Q: A methionine sits among the leucines of a helix in this target, a DUF3077 domain-containing protein from Parashewanella. How does the nanobody meet that patch?

Target: MPSYAFDLSKNQHVAVRRLMAEVYTKFTLAIRQQHFTCAHKYSGMASALVRVCLVVLNDYELYLMCELLADVLQAQMEYHQYLKAA

Starting nanobody: QVQLQESGGGLVQAGGSLRLSCAASERLSSPSLSGWYRQAPGKEREFVATILSRGGTNYADSVKGRFTISRDNAKNTVYLQMNSLKPEDTAVYYCAAAILIGGTFYSYWGQGTQVTVSS

Folding the sequences together gives this model.
Amino acid sequence: MPSYAFDLSKNQHVAVRRLMAEVYTKFTLAIRQQHFTCAHKYSGMASALVRVCLVVLNDYELYLMCELLADVLQAQMEYHQYLKAA
Amino acid sequence: QVQLQESGGGLVQAGGSLRLSCAASERLSSPSLSGWYRQAPGKEREFVATILSRGGTNYADSVKGRFTISRDNAKNTVYLQMNSLKPEDTAVYYCAAAILIGGTFYSYWGQGTQVTVSS
Repeated sequence: MPSYAFDLSKNQHVAVRRLMAEVYTKFTLAIRQQHFTCAHKYSGMASALVRVCLVVLNDYELYLMCELLADVLQAQMEYHQYLKAA
Repeated sequence: QVQLQESGGGLVQAGGSLRLSCAASERLSSPSLSGWYRQAPGKEREFVATILSRGGTNYADSVKGRFTISRDNAKNTVYLQMNSLKPEDTAVYYCAAAILIGGTFYSYWGQGTQVTVSS
């Protein structure tokens, strides 16, 4: 059984989880629609969430989850930039 | 189900070194994030270091320059090389990992290994 990524008894974890899900969903939609400027904006929002979790919330569990999200989105951006340059 | 097992903890004098290992029971999907956290008695769990499967690393300010995180993918193992150890590094060290599959985060934690640094 996989462990919970978030502690749903903490309001900040519930809120950040919702924001991360929204960012992921909107990024994915933007990529499918080839709206790469919008996709880049959502990738930037994931990076901002990383900073909020670390600096404002001082919550390293949320920081770790946001960092993974940001890396996943950045990897997708690099992939599409590679295809565009080819 | 992924299981994480830490090893390499122990007692060491200040200024000494230890290398912690975190073995995963199976290969984590990529992208993934692995890391080390620690908890001293009476304190909250503290971030130490993370490594992304794509290679990026991050360190807590208190350990930068002294600790190095690395990974051996063939062994499904993440390492924490701890040099120039100080008494304030005394804690239980936990290995953690996270993956993102289909928009869902999954995380895993080890049981912890004790590191004690004596003066």

A: All structures and outcomes here are computed predictions, untested by experiment. Numbering is sequential along each chain, with no antibody scheme. The nanobody's CDR3 loop covers that methionine, target M65, and nearby L68. CDR1 lies along the same helix, and CDR2 meets the target's acidic E67, D71 and E78.

Q: What does L52R/R54Y do in CDR2?

A: Binder L52 rests against target D71, while R54 forms salt bridges with D71 and E78. The mutant scores level with the start, which is retained. Y54 touches only target A75, but R52 now pairs with D71, so the relocated charge may compensate.

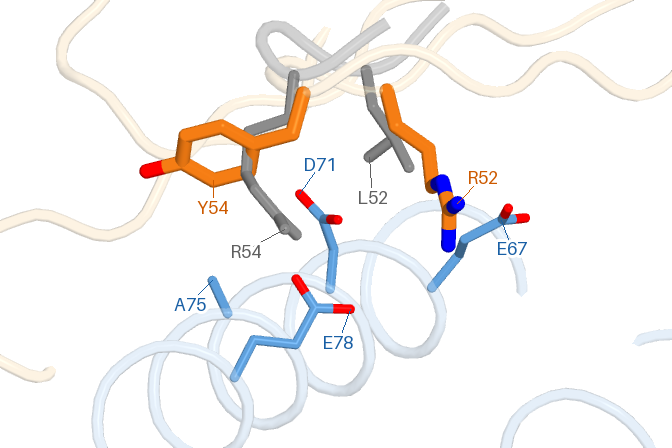
L52R/R54Y beside target E67, D71, A75 and E78, with old side chains gray, new ones orange and target residues blue. In every panel, a dashed line is a polar contact in that particular model; the text goes by what most predictions agree on, which may be fewer bonds.

Q: And R54N/N58Y?

A: This replaces the same arginine along with binder N58, which hydrogen-bonds to target E67. It scores below the start. No reliable pose emerges, though losing polar partners for the acidic patch is a plausible cause.

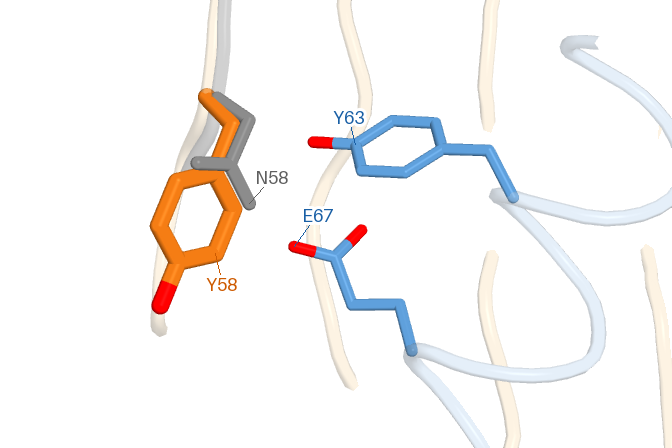
N58Y overlaid on the earlier pose, near target Y63 and E67.

Q: What about P31N/F105R?

A: Binder P31, in CDR1, touches target V72, and F105, in CDR3, nestles among target F6, M20, M65, L68 and L69. The pair is predicted to weaken binding greatly. Its placement is uncertain, but burying a charge in that oily pocket would probably be costly.

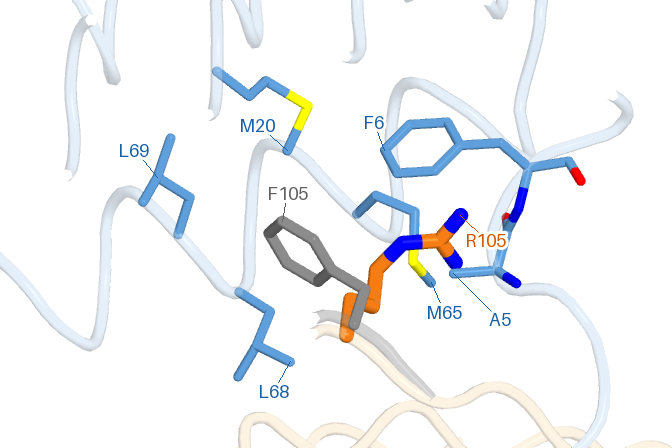
F105R overlaid on the earlier pose, among target F6, M20, M65, L68 and L69.

Q: How does S32Y/L33F fare in CDR1?

A: Binder S32 grazes target L68, and L33 lies against L64, E67 and L68. This mutant scores below the start, with no dependable contacts to inspect. The rings may be too bulky so close to the helix.

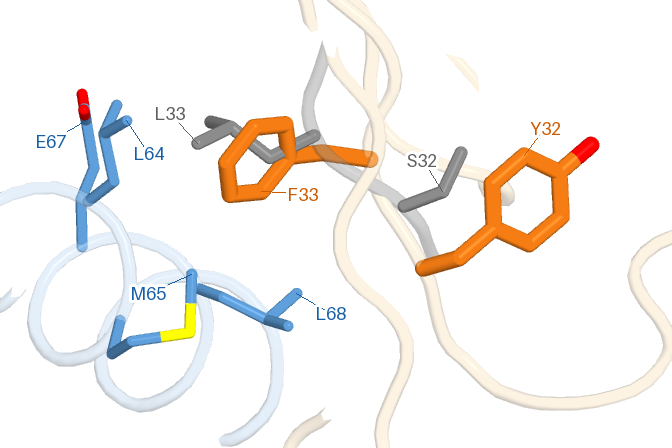
S32Y/L33F beside target L64, M65, E67 and L68.

Q: What happens with G103R/Y106W in CDR3?

A: Binder G103 only brushes target Y24, as Y106 does A5. Predicted binding is about unchanged, and neither substitution is kept. R103 hydrogen-bonds to target T25 and W106 leans on Y4, but binder L33 and L100 lose contact with target L68, perhaps offsetting those gains.

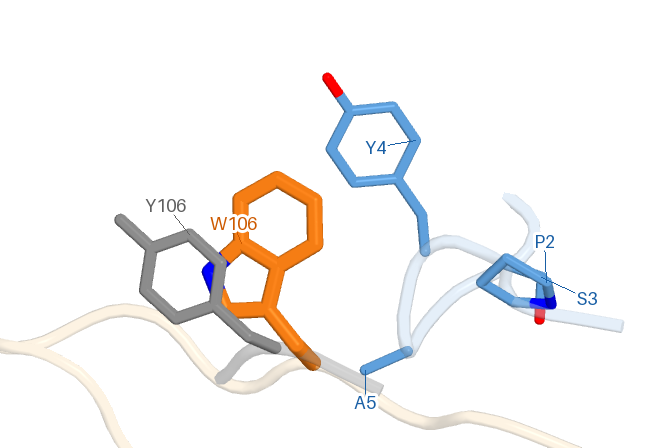
Y106W beside target P2, S3, Y4 and A5.

Q: And the tryptophans of L33W/L100W?

A: Both binder leucines touch target L68, with L100 also reaching Y24 and V72 from CDR3. The change is predicted to weaken binding. The arrangement is unresolved, but tryptophan may simply need more room than these sites offer.

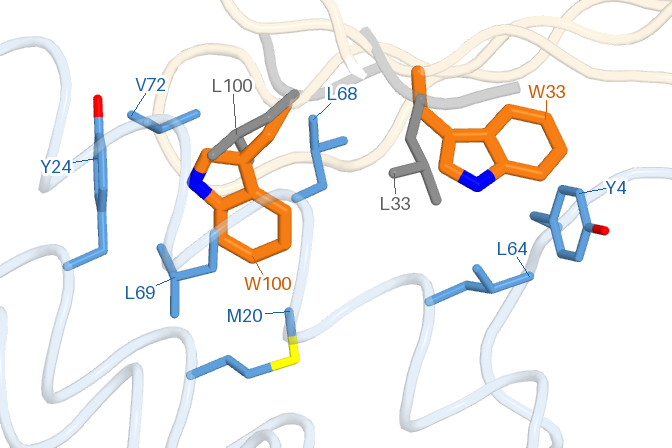
L33W/L100W among target Y24, L64, L68, L69 and V72.

Q: What about R54T/Y106T?

A: Binder R54 pairs with target D71 and E78, while Y106 skims A5. The mutant scores below the start and has no settled pose. Threonine is short and neutral, so lost salt bridges could contribute.

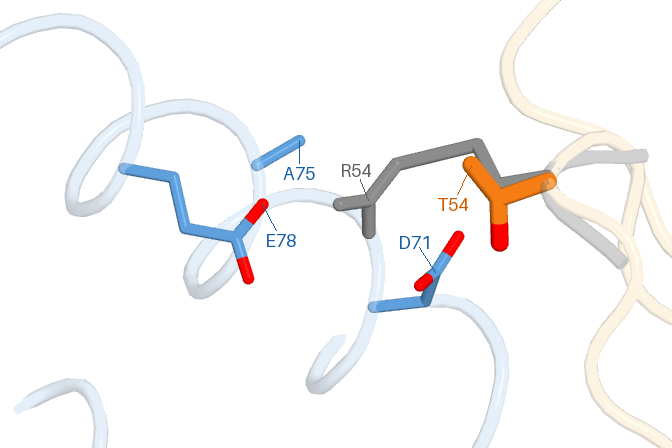
R54T overlaid on the earlier pose, near target D71, A75 and E78.

Q: S32G/R54K keeps the positive charge. How does it compare?

A: Binder S32 has only a glancing contact with target L68, whereas R54 also hydrogen-bonds to the backbone of D71. Binding is predicted to weaken, and the new contacts are unclear. Lysine may not reproduce arginine's geometry, or glycine may loosen CDR1.

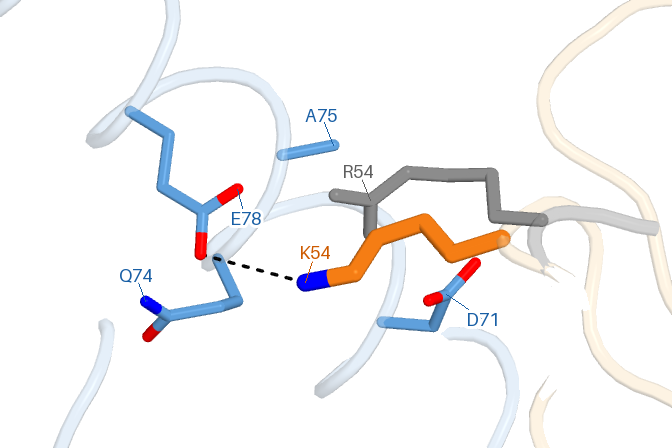
R54K beside target D71, Q74, A75 and E78.

Q: What does L52E/L100T do?

A: Binder L52 sits against target D71, and L100 against Y24, L68 and V72. This scores far below the start. Without a trustworthy pose, the reasons are inferred from chemistry: glutamate could repel D71, and threonine would cover less hydrophobic surface.

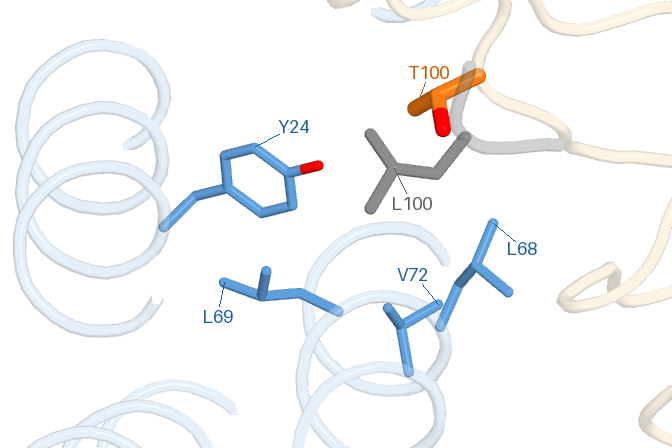
L100T overlaid on the earlier pose, near target Y24, L68, L69 and V72.

Q: And P31Y/L100R?

A: Binder P31 and L100 converge on target V72. Replacing them is predicted to weaken binding sharply, leaving no clear docking arrangement. Arginine probably suits the nonpolar surface poorly, and tyrosine could add crowding.

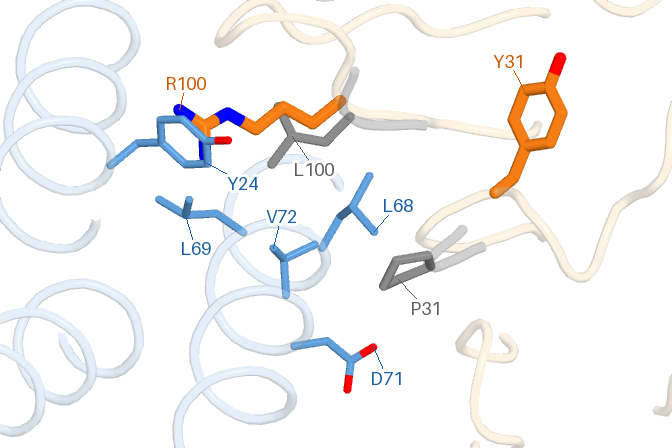
P31Y/L100R overlaid on the earlier pose, near target Y24, L68, D71 and V72.

Q: How about A98H/I99V in CDR3?

A: Binder A98 touches target M65, and I99 just reaches L68. The mutant scores far above the start and becomes the best design so far. H98 still meets M65 and V99 still grazes L68, while binder N58 gains contact with target L64 and L100 loses L68. Histidine may fill the space beside M65 better, but the contacts do not explain so large a gain, and neither substitution is tested alone.

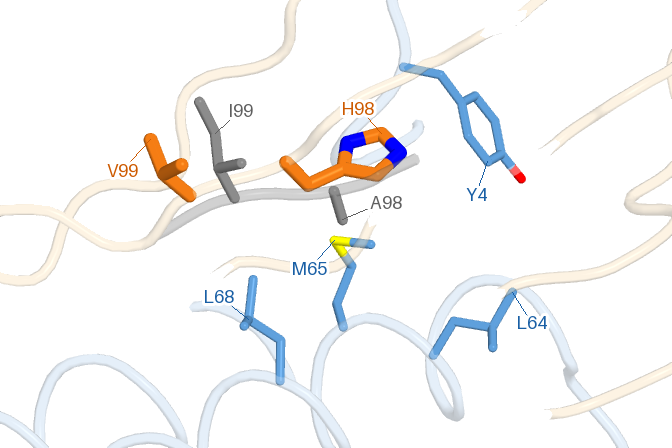
A98H/I99V beside target Y4, L64, M65 and L68.

Q: With H98 and V99 carried forward, what does R54H/F105I do?

A: Here binder R54 still pairs with target D71 and E78, and F105 contacts F6, M20, M65 and L68. The result scores below the best design so far. H54 keeps only target A75. I105 loses F6 but stays in the pocket and adds a backbone hydrogen bond with target A5. The missing salt bridges may outweigh that addition.

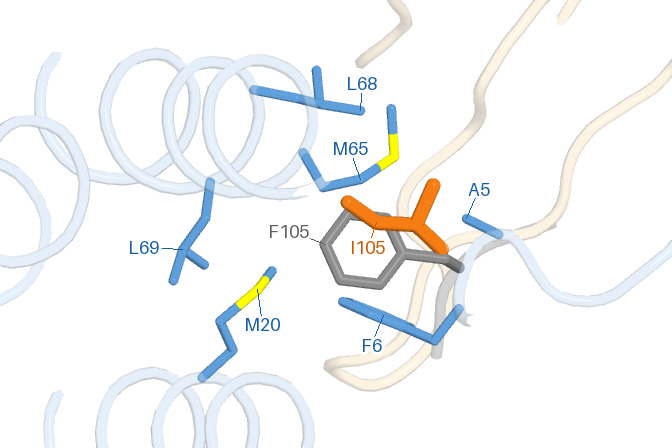
F105I among target A5, F6, M20, M65, L68 and L69.

Q: And R54M/V99W?

A: Binder R54 supplies those salt bridges, while V99 hardly meets target L68. This mutant scores far below the best design so far and cannot be placed reliably. Methionine offers the acids no charge, and tryptophan might distort CDR3.

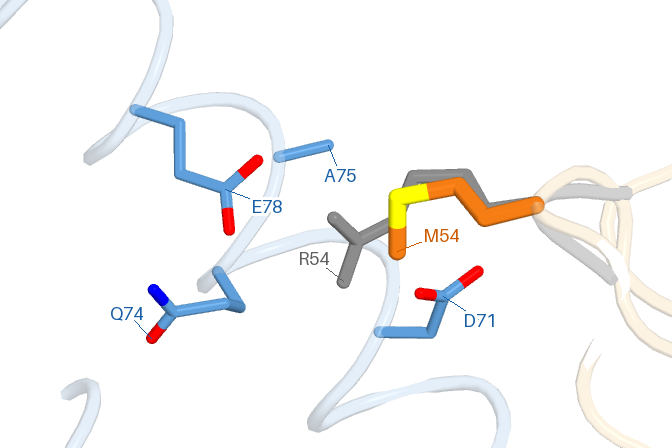
R54M overlaid on the earlier pose, near target D71, Q74, A75 and E78.

Q: What comes of L52F/G103L?

A: Binder L52 now lies against target L68 and D71, and G103 brushes Y24. The substitutions are predicted to weaken binding greatly. The geometry is uncertain, but phenylalanine may crowd the helix, or leucine may disfavor the loop's shape. Glycine itself seems dispensable, since the mutant containing G103R holds level.

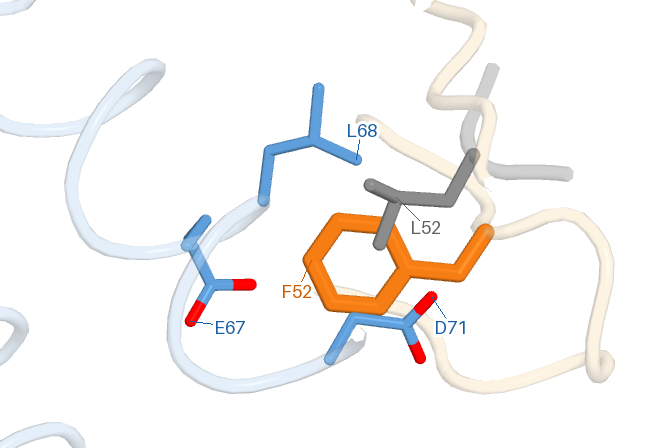
L52F beside target E67, L68 and D71.

Q: What about R54Y/F105Y?

A: Binder R54 faces the target's acids, and F105 the pocket around M20 and M65. The pair scores far below the best design so far, without a convincing pose. Y54 has no R52 to compensate this time, and Y105 may bury a hydroxyl without a hydrogen-bond partner.

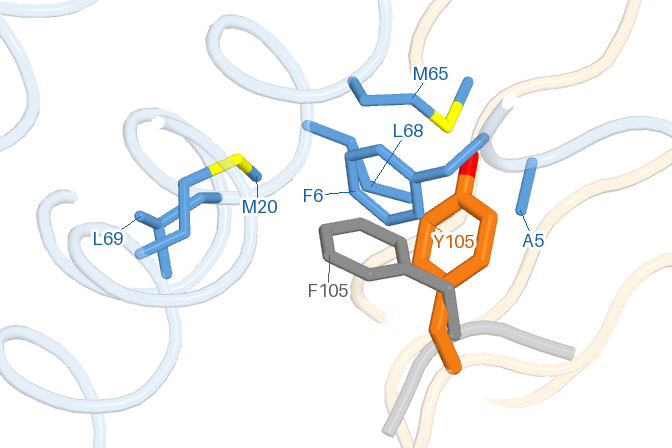
F105Y overlaid on the earlier pose, among target F6, M20, M65 and L68.

Q: How does S32T/N58G compare?

A: Binder S32 skims target L68, while N58 hydrogen-bonds to Y63 and E67 and rests on Y63 and L64. It scores below the best design so far. T32 remains peripheral and G58 makes no lasting contact, although binder L100 regains target L68. Losing the asparagine's interactions is the likelier cause.

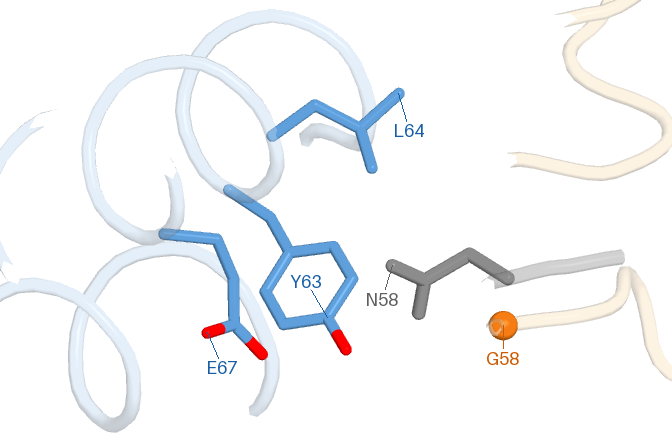
N58G beside target Y63, L64 and E67.

Q: And N58S/F105L?

A: Binder N58 holds target Y63 and E67, while F105 occupies the hydrophobic pocket. Binding is predicted to weaken substantially. S58 keeps the hydrogen bonds, but the nanobody shifts, leaving L105 against target L64 alone and pulling binder F47 and T50 off that residue. A hydrophobic side chain at 105 apparently does not guarantee the fit, though either substitution could drive the shift.

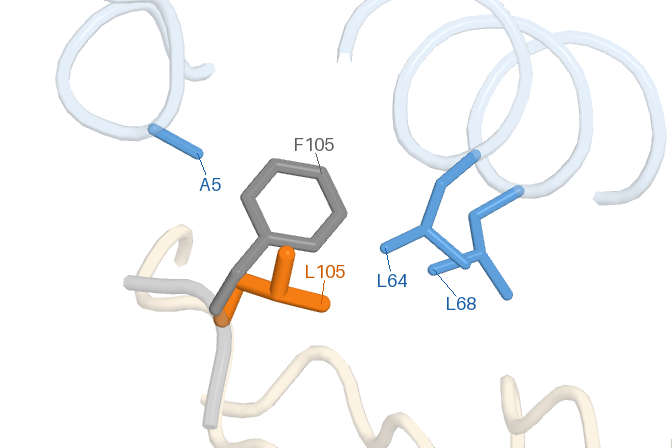
F105L near target A5, L64 and L68, with the old binder overlaid on the new pose.

Q: What does P31N/F105I do?

A: Binder P31 touches target V72, and F105 contacts F6, M20, M65 and L68. This mutant scores above the best design so far and replaces it. N31 keeps V72, and I105 keeps the pocket contacts while adding target A5. Binder L100 regains target L68, while R54 loses its bridge to E78. Isoleucine may fit more snugly, but each substitution also appears in a lower-scoring mutant, so neither earns the credit alone.

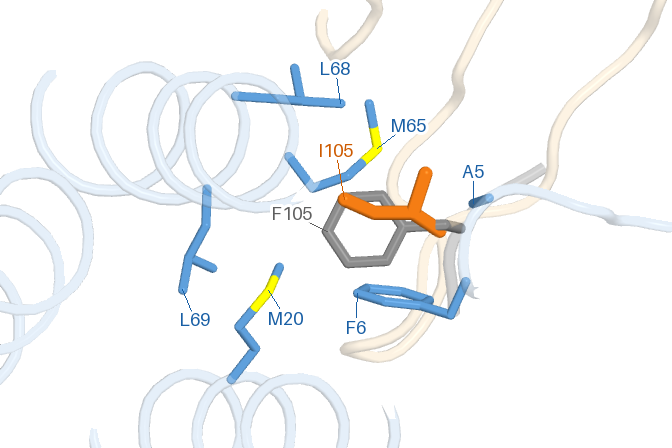
F105I with target A5, F6, M20, M65, L68 and L69.

Q: Which design ranks highest overall?

A: The one carrying P31N/A98H/I99V/F105I, which scores far above the start and has a confidently predicted interface.

Its sequence: QVQLQESGGGLVQAGGSLRLSCAASERLSSNSLSGWYRQAPGKEREFVATILSRGGTNYADSVKGRFTISRDNAKNTVYLQMNSLKPEDTAVYYCAAHVLIGGTIYSYWGQGTQVTVSS

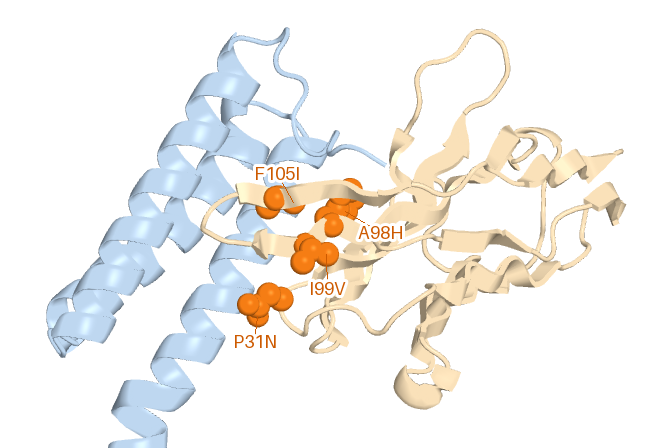
The whole final complex, with the target pale blue, the binder pale orange and the side chains of P31N/A98H/I99V/F105I as orange spheres.

Q: So what does this target want from a binder?

A: The predictions favor a closely fitted hydrophobic center. Binder I105 fills the pocket formed by target A5, F6, M20, M65 and L68, while leucines at binder positions 33, 52 and 100 surround target L68. Binder H98, favored together with V99, rests on target M65, and N31 meets V72.

Around that center, they favor polar partners: binder N58 hydrogen-bonding to target Y63 and E67, and an arginine pairing with target D71, supplied by R54 in the best design. The bridge to E78 appears less important.

Because the substitutions come in pairs, the cautions are tentative. The predictions disfavor charged or polar side chains at binder 100 and 105, bulky rings at 33, 52 and 99, an acid at 52, and leaving target D71 without an arginine.